User: The target is a DUF982 domain-containing protein from Mesorhizobium.

Target sequence: MMEAVFPSRTYLSSDDLDMLTRIFADHCQAFRIPAGPEQDDVARLIMVLFISGTDDADDIRAALTASRPVH

Starting nanobody: QVQLVESGGGLVQAGGSLRLACIASGRTDFLNNMAWFRQAPGKEREFVAAINLRDGSTYYGESVKGRFTISRDNAKNTVYLQMNRLKPEDTAVYFCAAPWPFIPISVDPESYSFWGQGTQVTVSS

Computed backbone of the complex, before any changes:
């Protein structure tokens, strides 16, 4: 059975897309994340958080920072 | 999550036309932009055309501008590439691709996270 949690829609709302775009760009710039697999992981996490109900920009940003690997 | 499947490739004489289709399925809510790339033997993937699925804005590589037209049918989750006045130099595997929804259209293949398997287009002289 296909996932029942996720709607079969073509796109996000324009406001949500604008917010998520800003979060992605700011996070990747702040941590100097290069294009490729690392940015893909960031993008994937953002979408997982948003779809699961985390829709506040500051909460998403905090979750991204908290999920970074420890060096 | 998102599956992209190309169709419409084949063998055609120079000067002819083909219409490619890219059908999206699965999490189509992850889509905002869609693009076509092509790869000829021994060459890197080359940007062909792209479309914003929300506003219909289109973008073309210089080598295909005026000959190729990208279009969409959102009700069918399908993007088309109409290729006219085909040349032997257009011979390649054509791939459709999509970035995450908040990633802008780019000529760089590394910006794209979802890829089809490709369809062969062969233009004979």
């Amino acid at each position: 059975m296909m996932e029942a949690v996720f709607p079969s829609r073509t796109y996000l709302s324009s406001d949500d897309l604008d917010m998520l775009t800003r979060i992605f760009a700011d996070h990747c710039q702040a941590f100097r994340i290069p294009a490729g697999p690392e940015q893909d992981d960031v993008a994937r996490l953002i979408m997982v958080l948003f779809i699961s109900g985390t829709d506040d920009a500051d909460d998403i940003r905090a979750a991204l920072t908290a999920s970074r690997p420890v060096h | 999550q998102v599956q992209l499947v190309e169709s419409g490739g084949g063998l055609v004489q120079a000067g002819g036309s083909l219409r490619l289709a890219c059908i999206a399925s699965g999490r189509t809510d992850f889509l905002n932009n869609m693009a076509w790339f092509r790869q000829a033997p021994g060459k890197e993937r080359e940007f062909v055309a792209a479309i914003n699925l929300r506003d219909g804005s289109t973008y073309y590589g210089e080598s295909v501008k005026g000959r190729f037209t990208i279009s969409r049918d959102n009700a069918k989750n399908t993007v088309y590439l109409q290729m006219n006045r085909l040349k032997p130099e257009d011979t390649a595997v054509y791939f459709c691709a999509a970035p995450w929804p908040f990633i802008p259209i780019s000529v760089d293949p590394e910006s794209y996270s979802f890829w089809g398997q490709g369809t062969q287009v062969t233009v004979s002289s």

Advisor: All structures and binding effects discussed here are computed predictions, not measurements.

User: Identify the impact of W100F, numbering sequentially along the chain, on this binder's predicted binding strength.

Advisor: Predicted binding strength decreases. In CDR3, W100 lies against the target's helical residues A43, R44 and M47 and hydrogen bonds to its D40. Phenylalanine has a smaller ring and no donor for that bond, which may be why the variant cannot be placed reliably. The starting design remains the baseline.

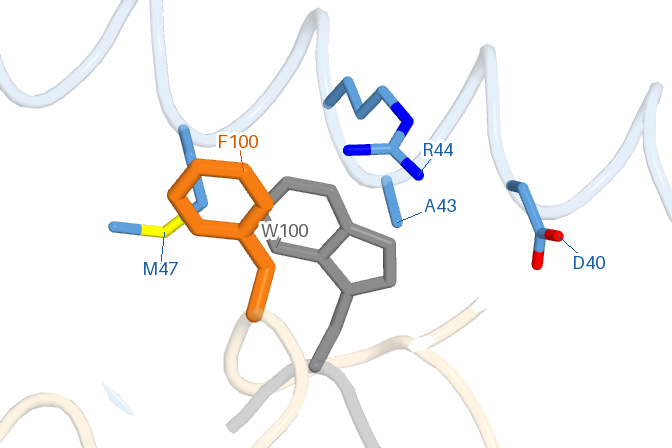
W100F beside target D40, A43, R44 and M47, with the old side chain gray, the new one orange and the target's residues blue. These views use one predicted model apiece and draw its polar contacts as dashes; the text goes by what most predictions agree on, which may be fewer bonds.

User: True or false: P99G would boost the binder's predicted affinity for the target.

Advisor: True, predicted affinity goes up, and P99G joins the baseline. Neither proline nor glycine at this CDR3 position keeps a consistent hold on the target, but the binder's F30 gains a contact with target L12. Replacing a rigid proline with flexible glycine may let the loops settle more favorably.

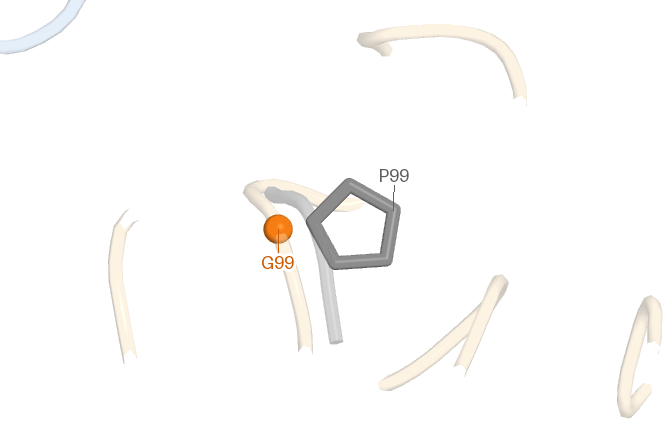
P99G, with no target residue close enough to be drawn.

User: I'd welcome your opinion on whether W100V pushes predicted affinity up or down.

Advisor: Down, and sharply, in the prediction, so the baseline keeps W100. The modelled arrangement becomes uncertain. A short, branched valine probably cannot cover target A43, R44 and M47 as a broad ring does, and it offers no hydrogen bond to D40.

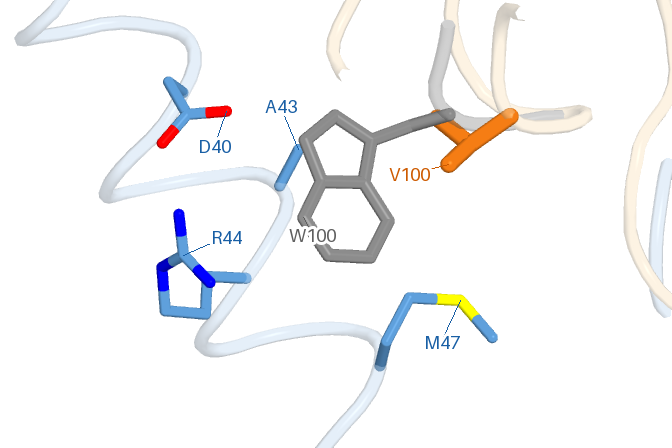
W100V laid onto the earlier design's pose, near target D40, A43, R44 and M47.

User: Judge the W100F variant now that G99 is in place: does predicted binding drop?

Advisor: Yes, predicted binding drops steeply, and the baseline stands. Again no dependable placement emerges. With this baseline, the binder seems still to rely on tryptophan's larger surface or its bond to target D40.

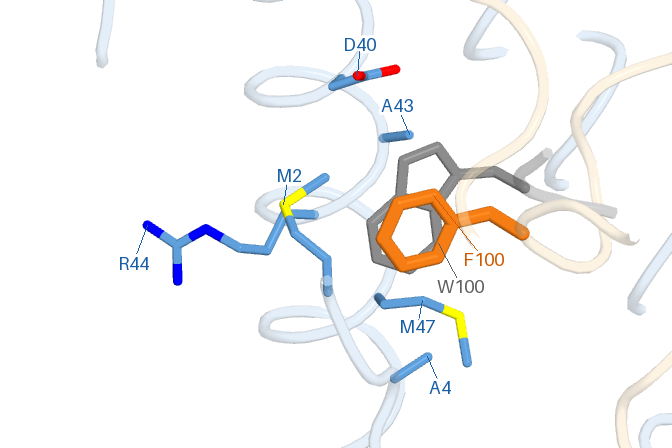
W100F with target residues including D40, A43, R44 and M47.

User: What impact does F30Y have on predicted binding strength?

Advisor: Computed binding strength decreases, so F30 stays. This CDR1 residue nestles against target L12, M47 and I51. Tyrosine retains M47 and I51 but loses L12. Its added hydroxyl is plausibly a poor match for such a greasy patch and shifts the ring.

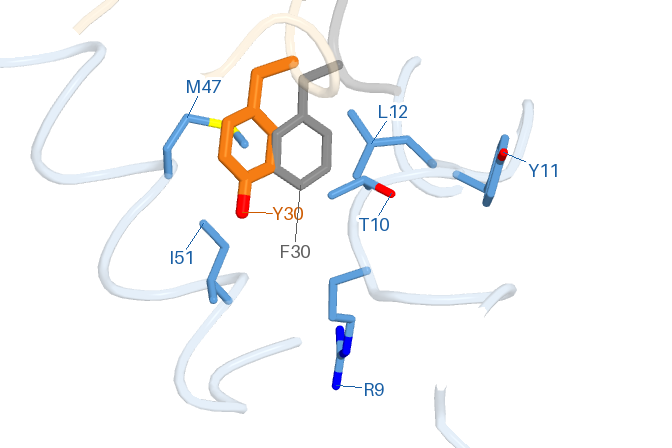
F30Y among target R9, T10, Y11, L12, M47 and I51.

User: True or false: I103M would raise predicted affinity.

Advisor: False; predicted affinity goes down, and the baseline is unchanged. I103 in CDR3 rests on the ring of target F24. Methionine is also hydrophobic, but the variant's position on the target is unresolved. A longer, floppier side chain may brace this contact less well than a compact, branched one.

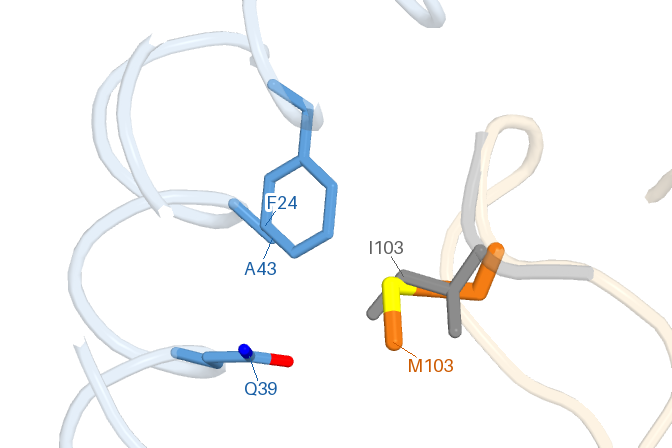
I103M near target F24, Q39 and A43.

User: In your view, does R54V move predicted affinity up or down?

Advisor: Far down, by the prediction, so R54 is retained. From CDR2, arginine hydrogen bonds to the backbone of target L12 and leans on L17. Valine has neither the reach nor a side-chain donor, which likely explains why no trustworthy complex is predicted.

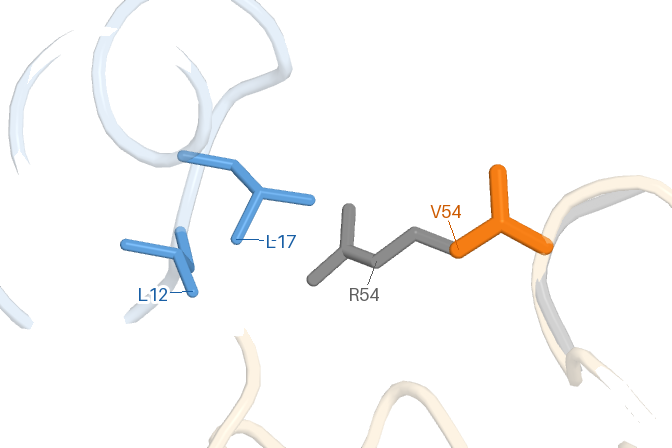
R54V laid onto the earlier design's pose, beside target L12 and L17.

User: Judge the I103N variant: does modelled binding to the target drop?

Advisor: Yes, modelled binding falls heavily, and I103 stays. The contact with target F24 gives way to an uncertain placement. Asparagine is similar in size but polar, and putting its amide against a nonpolar ring probably costs hydration with little in return.

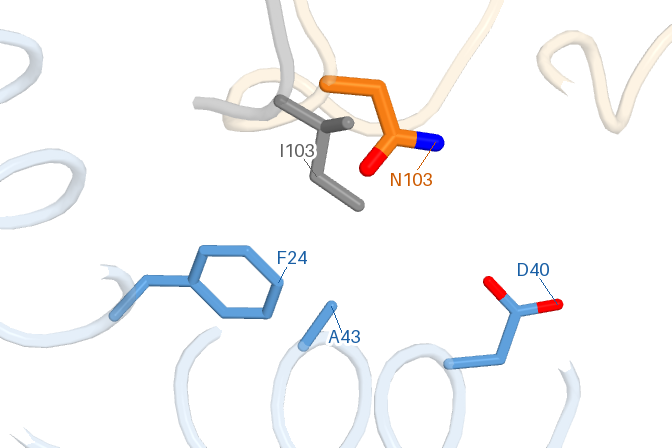
I103N near target F24, D40 and A43.

User: Identify the effect of S113Y on predicted binding strength.

Advisor: Predicted binding strength decreases greatly, and the mutation is dropped. S113 in CDR3 hydrogen bonds to target D40. Tyrosine also carries a hydroxyl, but at the end of a bulky ring, presumably too far out to make the same bond. The variant has no well-defined binding position.

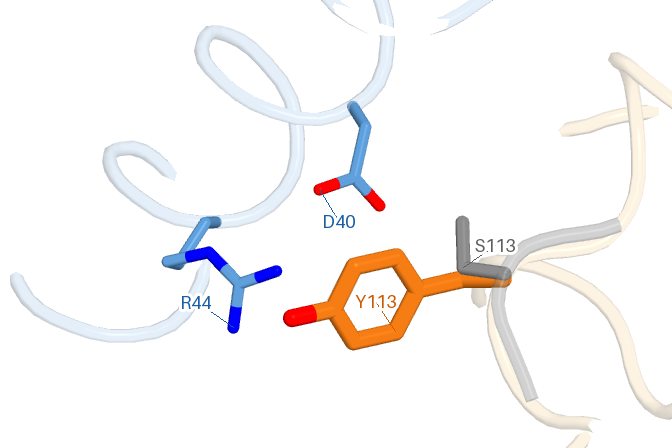
S113Y laid onto the earlier design's pose, next to target D40 and R44.

User: True or false: F102I would improve predicted affinity.

Advisor: False; expected affinity declines, so the baseline keeps F102. This CDR3 ring sits in a largely hydrophobic pocket formed by the target's helical residues L20, T21, F24, A43, I46 and M47. With isoleucine, the fit is in doubt. Being hydrophobic is apparently not enough, and the pocket seems to need the ring's size and shape.

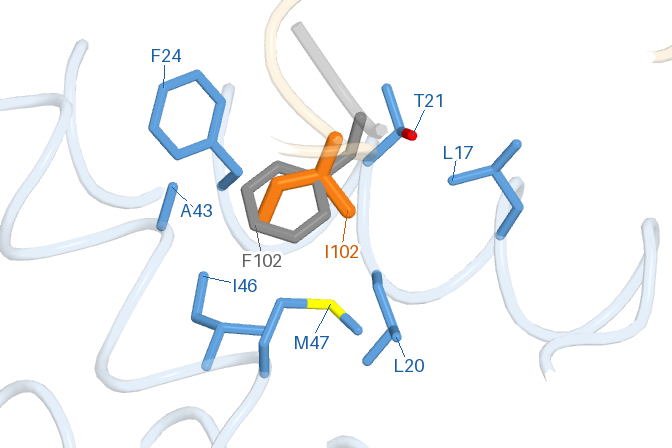
F102I among target L17, L20, T21, F24, A43, I46 and M47.

User: I'd welcome your opinion on which way D29S pushes predicted affinity.

Advisor: Up, as predicted, and D29S enters the baseline alongside P99G. D29 in CDR1 only grazes the target loop at T10, Y11 and L12, whereas serine hydrogen bonds to the backbone of T10. A small, neutral hydroxyl probably approaches that backbone more easily than a charged carboxylate.

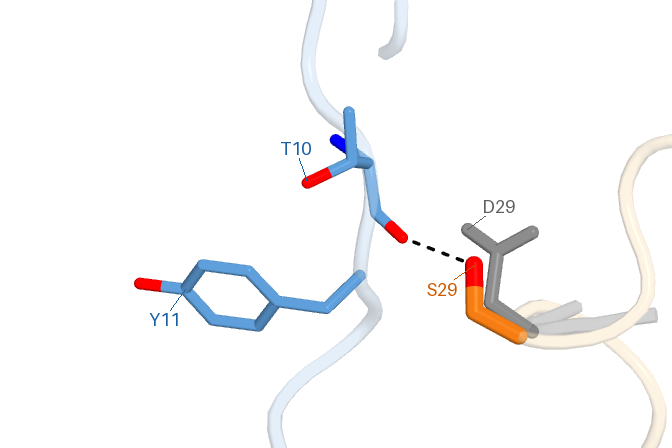
D29S beside target T10 and Y11.

User: Judge the S29L variant: does predicted binding drop?

Advisor: Yes, predicted binding drops, and S29 stays. Leucine touches target T10 but gives up the hydrogen bond to its backbone. The neighboring binder residue F30 also loses the contacts it has in the baseline with target T10 and Y11, suggesting that the serine helps hold CDR1 close to this loop.

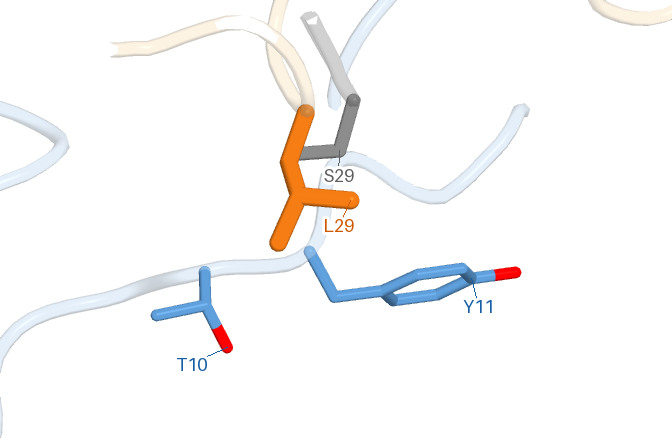
S29L beside target T10 and Y11.

User: Identify the impact of W100F on predicted binding strength with both G99 and S29 present.

Advisor: Predicted binding strength increases, and W100F joins the baseline. F100 keeps tryptophan's contacts with target A43, R44 and M47, while losing the hydrogen bond to D40.

The only difference from the fourth round is D29S. Perhaps the added anchor in CDR1 makes the tryptophan's bond dispensable, though the contacts do not explain why phenylalanine should actually do better. A mutation's predicted effect can reverse when the rest of the binder changes.

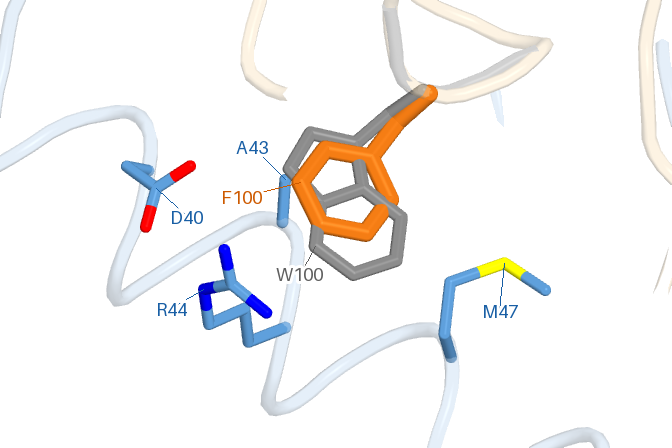
W100F against target D40, A43, R44 and M47.

User: True or false: S113T would boost predicted affinity.

Advisor: False; predicted affinity goes down a long way, so S113 remains. Threonine preserves the hydroxyl, yet the variant cannot be positioned with any certainty. Its extra methyl may crowd the site or turn the hydroxyl away from target D40. With F100 unable to bond to D40, the serine's bond may also matter more now.

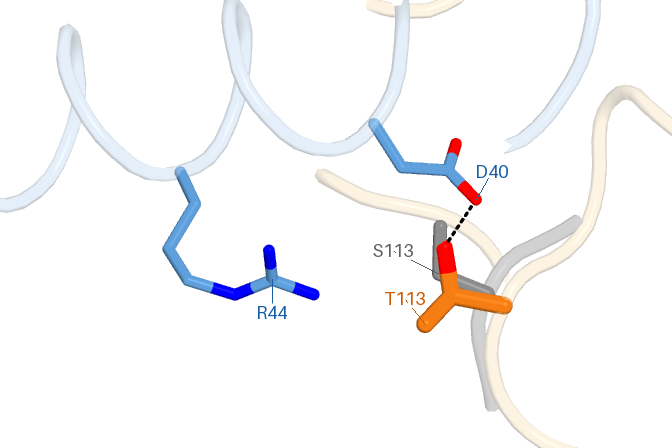
S113T next to target D40 and R44.

User: What is your opinion of D108A: does predicted affinity go up or down?

Advisor: Down by a wide margin in the prediction, so D108 is kept. This CDR3 aspartate just brushes target A35. Alanine makes no lasting contact, and the binder's E110 loses its contact with target G36. Such small changes hardly explain so large an effect, so D108 may instead help shape its own loop.

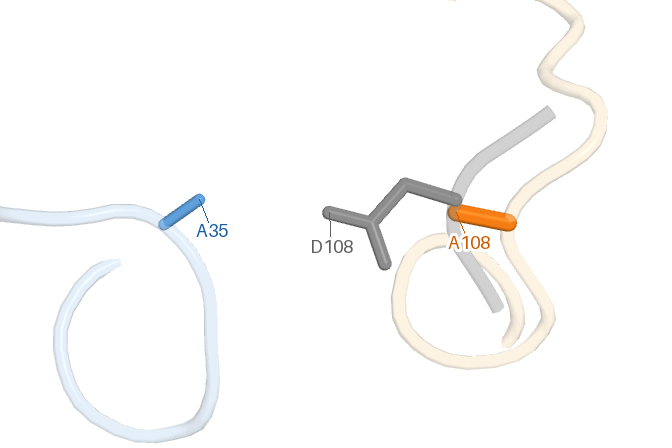
D108A near target A35.

User: Judge the F102Y variant: does computed binding drop?

Advisor: Yes, computed binding drops severely, and the baseline is untouched. F102 is enclosed by target side chains such as L20, F24 and I46, while the tyrosine variant finds no convincing fit. The pocket probably has neither room nor a partner for a hydroxyl, so keeping the ring is not sufficient.

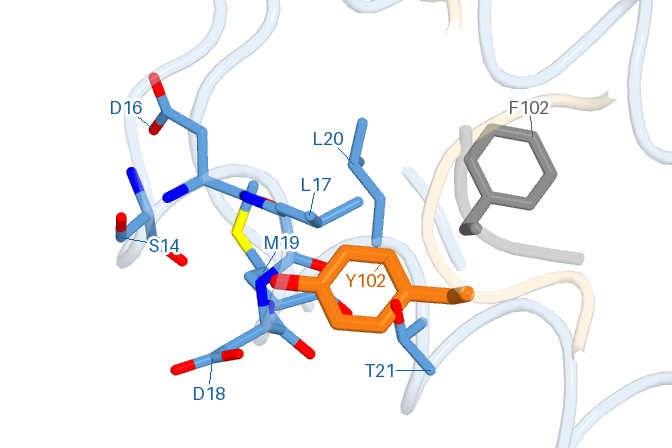
F102Y laid onto the earlier design's pose, with target residues including L17, L20 and T21.

User: Identify what S29T does to predicted binding strength.

Advisor: Predicted binding strength is essentially unaffected, and the baseline keeps serine. Threonine makes the same hydrogen bond to the backbone of target T10. The hydroxyl appears to be what counts here, and unlike position 113, this site tolerates the extra methyl.

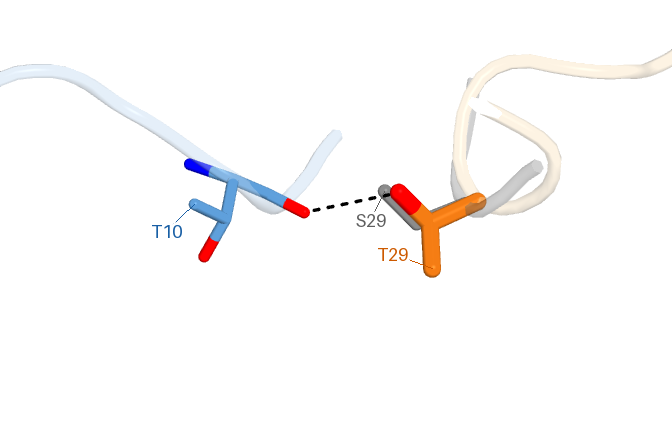
S29T beside target T10.

User: True or false: R54Y would increase predicted affinity.

Advisor: False; modelled affinity falls dramatically, and R54 stays. No reliable arrangement replaces arginine's bond to the target's L12 backbone and its contact with L17. Tyrosine is long and can donate a hydrogen bond, but its stiff ring likely cannot follow the path of arginine's flexible chain. It also lacks the positive charge.

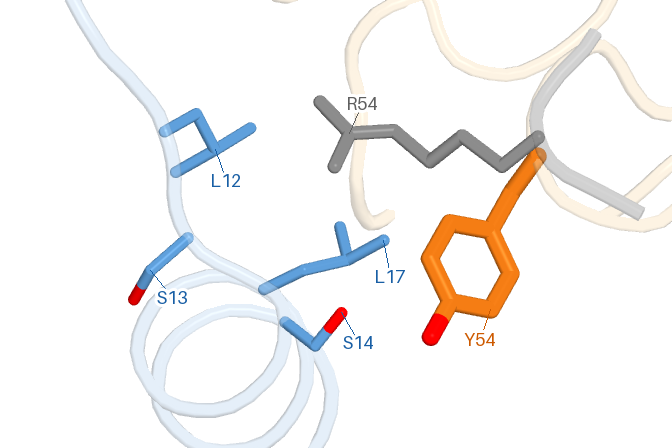
R54Y laid onto the earlier design's pose, near target L12, S13, S14 and L17.

User: I'd welcome your view on whether I103V pushes predicted affinity up or down.

Advisor: Up, in the prediction, and I103V is carried forward. Valine rests on target F24 just as isoleucine does, so the contacts alone do not account for the gain. It stays nonpolar and branched, unlike asparagine or the unbranched methionine, and being a carbon shorter may allow a neater fit.

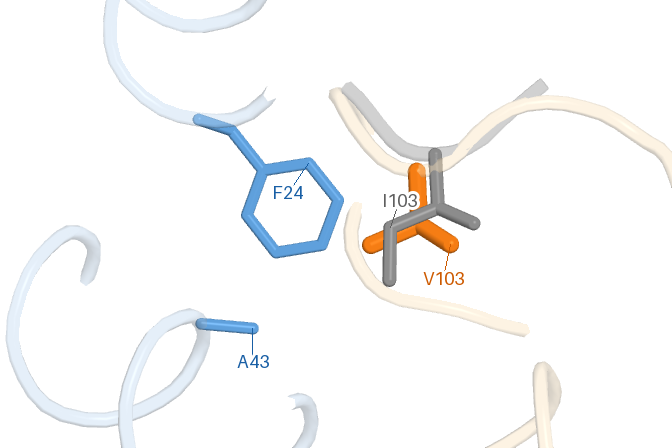
I103V beside target F24 and A43.

User: Which design comes out best overall?

Advisor: The one carrying D29S+P99G+W100F+I103V. It is predicted to bind far better than the starting nanobody, and its interface is modelled with confidence.

Final sequence: QVQLVESGGGLVQAGGSLRLACIASGRTSFLNNMAWFRQAPGKEREFVAAINLRDGSTYYGESVKGRFTISRDNAKNTVYLQMNRLKPEDTAVYFCAAGFPFVPISVDPESYSFWGQGTQVTVSS

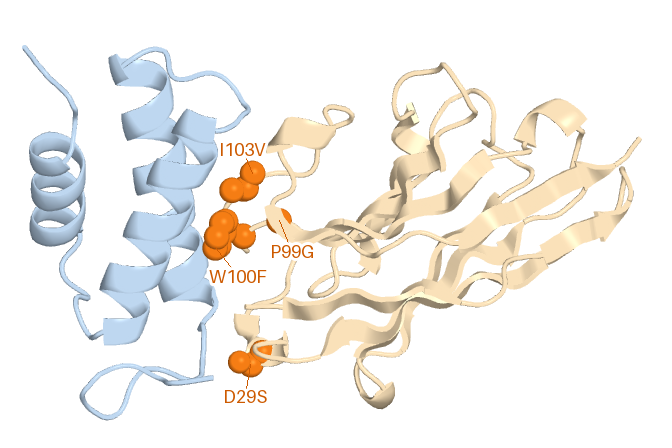
The whole final complex, with the target pale blue, the binder pale orange and the side chains that differ from the start as orange spheres.

User: What does this target want from a binder?

Advisor: The predictions favor closely fitted nonpolar side chains on the target's helices. Binder F102 fills the pocket lined by L20, T21, F24, A43 and I46, and a small, branched V103 rests on F24. Position 100 needs an aromatic ring across target A43, R44 and M47, with phenylalanine preferred only once S29 is present. Binder P101 meets target L12 and M47, while F30 spans T10 to L12, M47 and I51.

Around that core, the predictions favor well-placed hydrogen bonds: serine or threonine at binder position 29 to the target's T10 backbone, arginine at 54 to its L12 backbone, and serine at 113 to D40. Glycine at 99 and aspartate at 108 are also preferred, probably for loop shape.

They argue against polar groups at binder positions 30, 102 and 103, a longer chain at 103, non-aromatic replacements at 100 or 102, and aspartate or leucine at 29. R54 and S113 are best left alone, since every replacement tried brings a large predicted loss.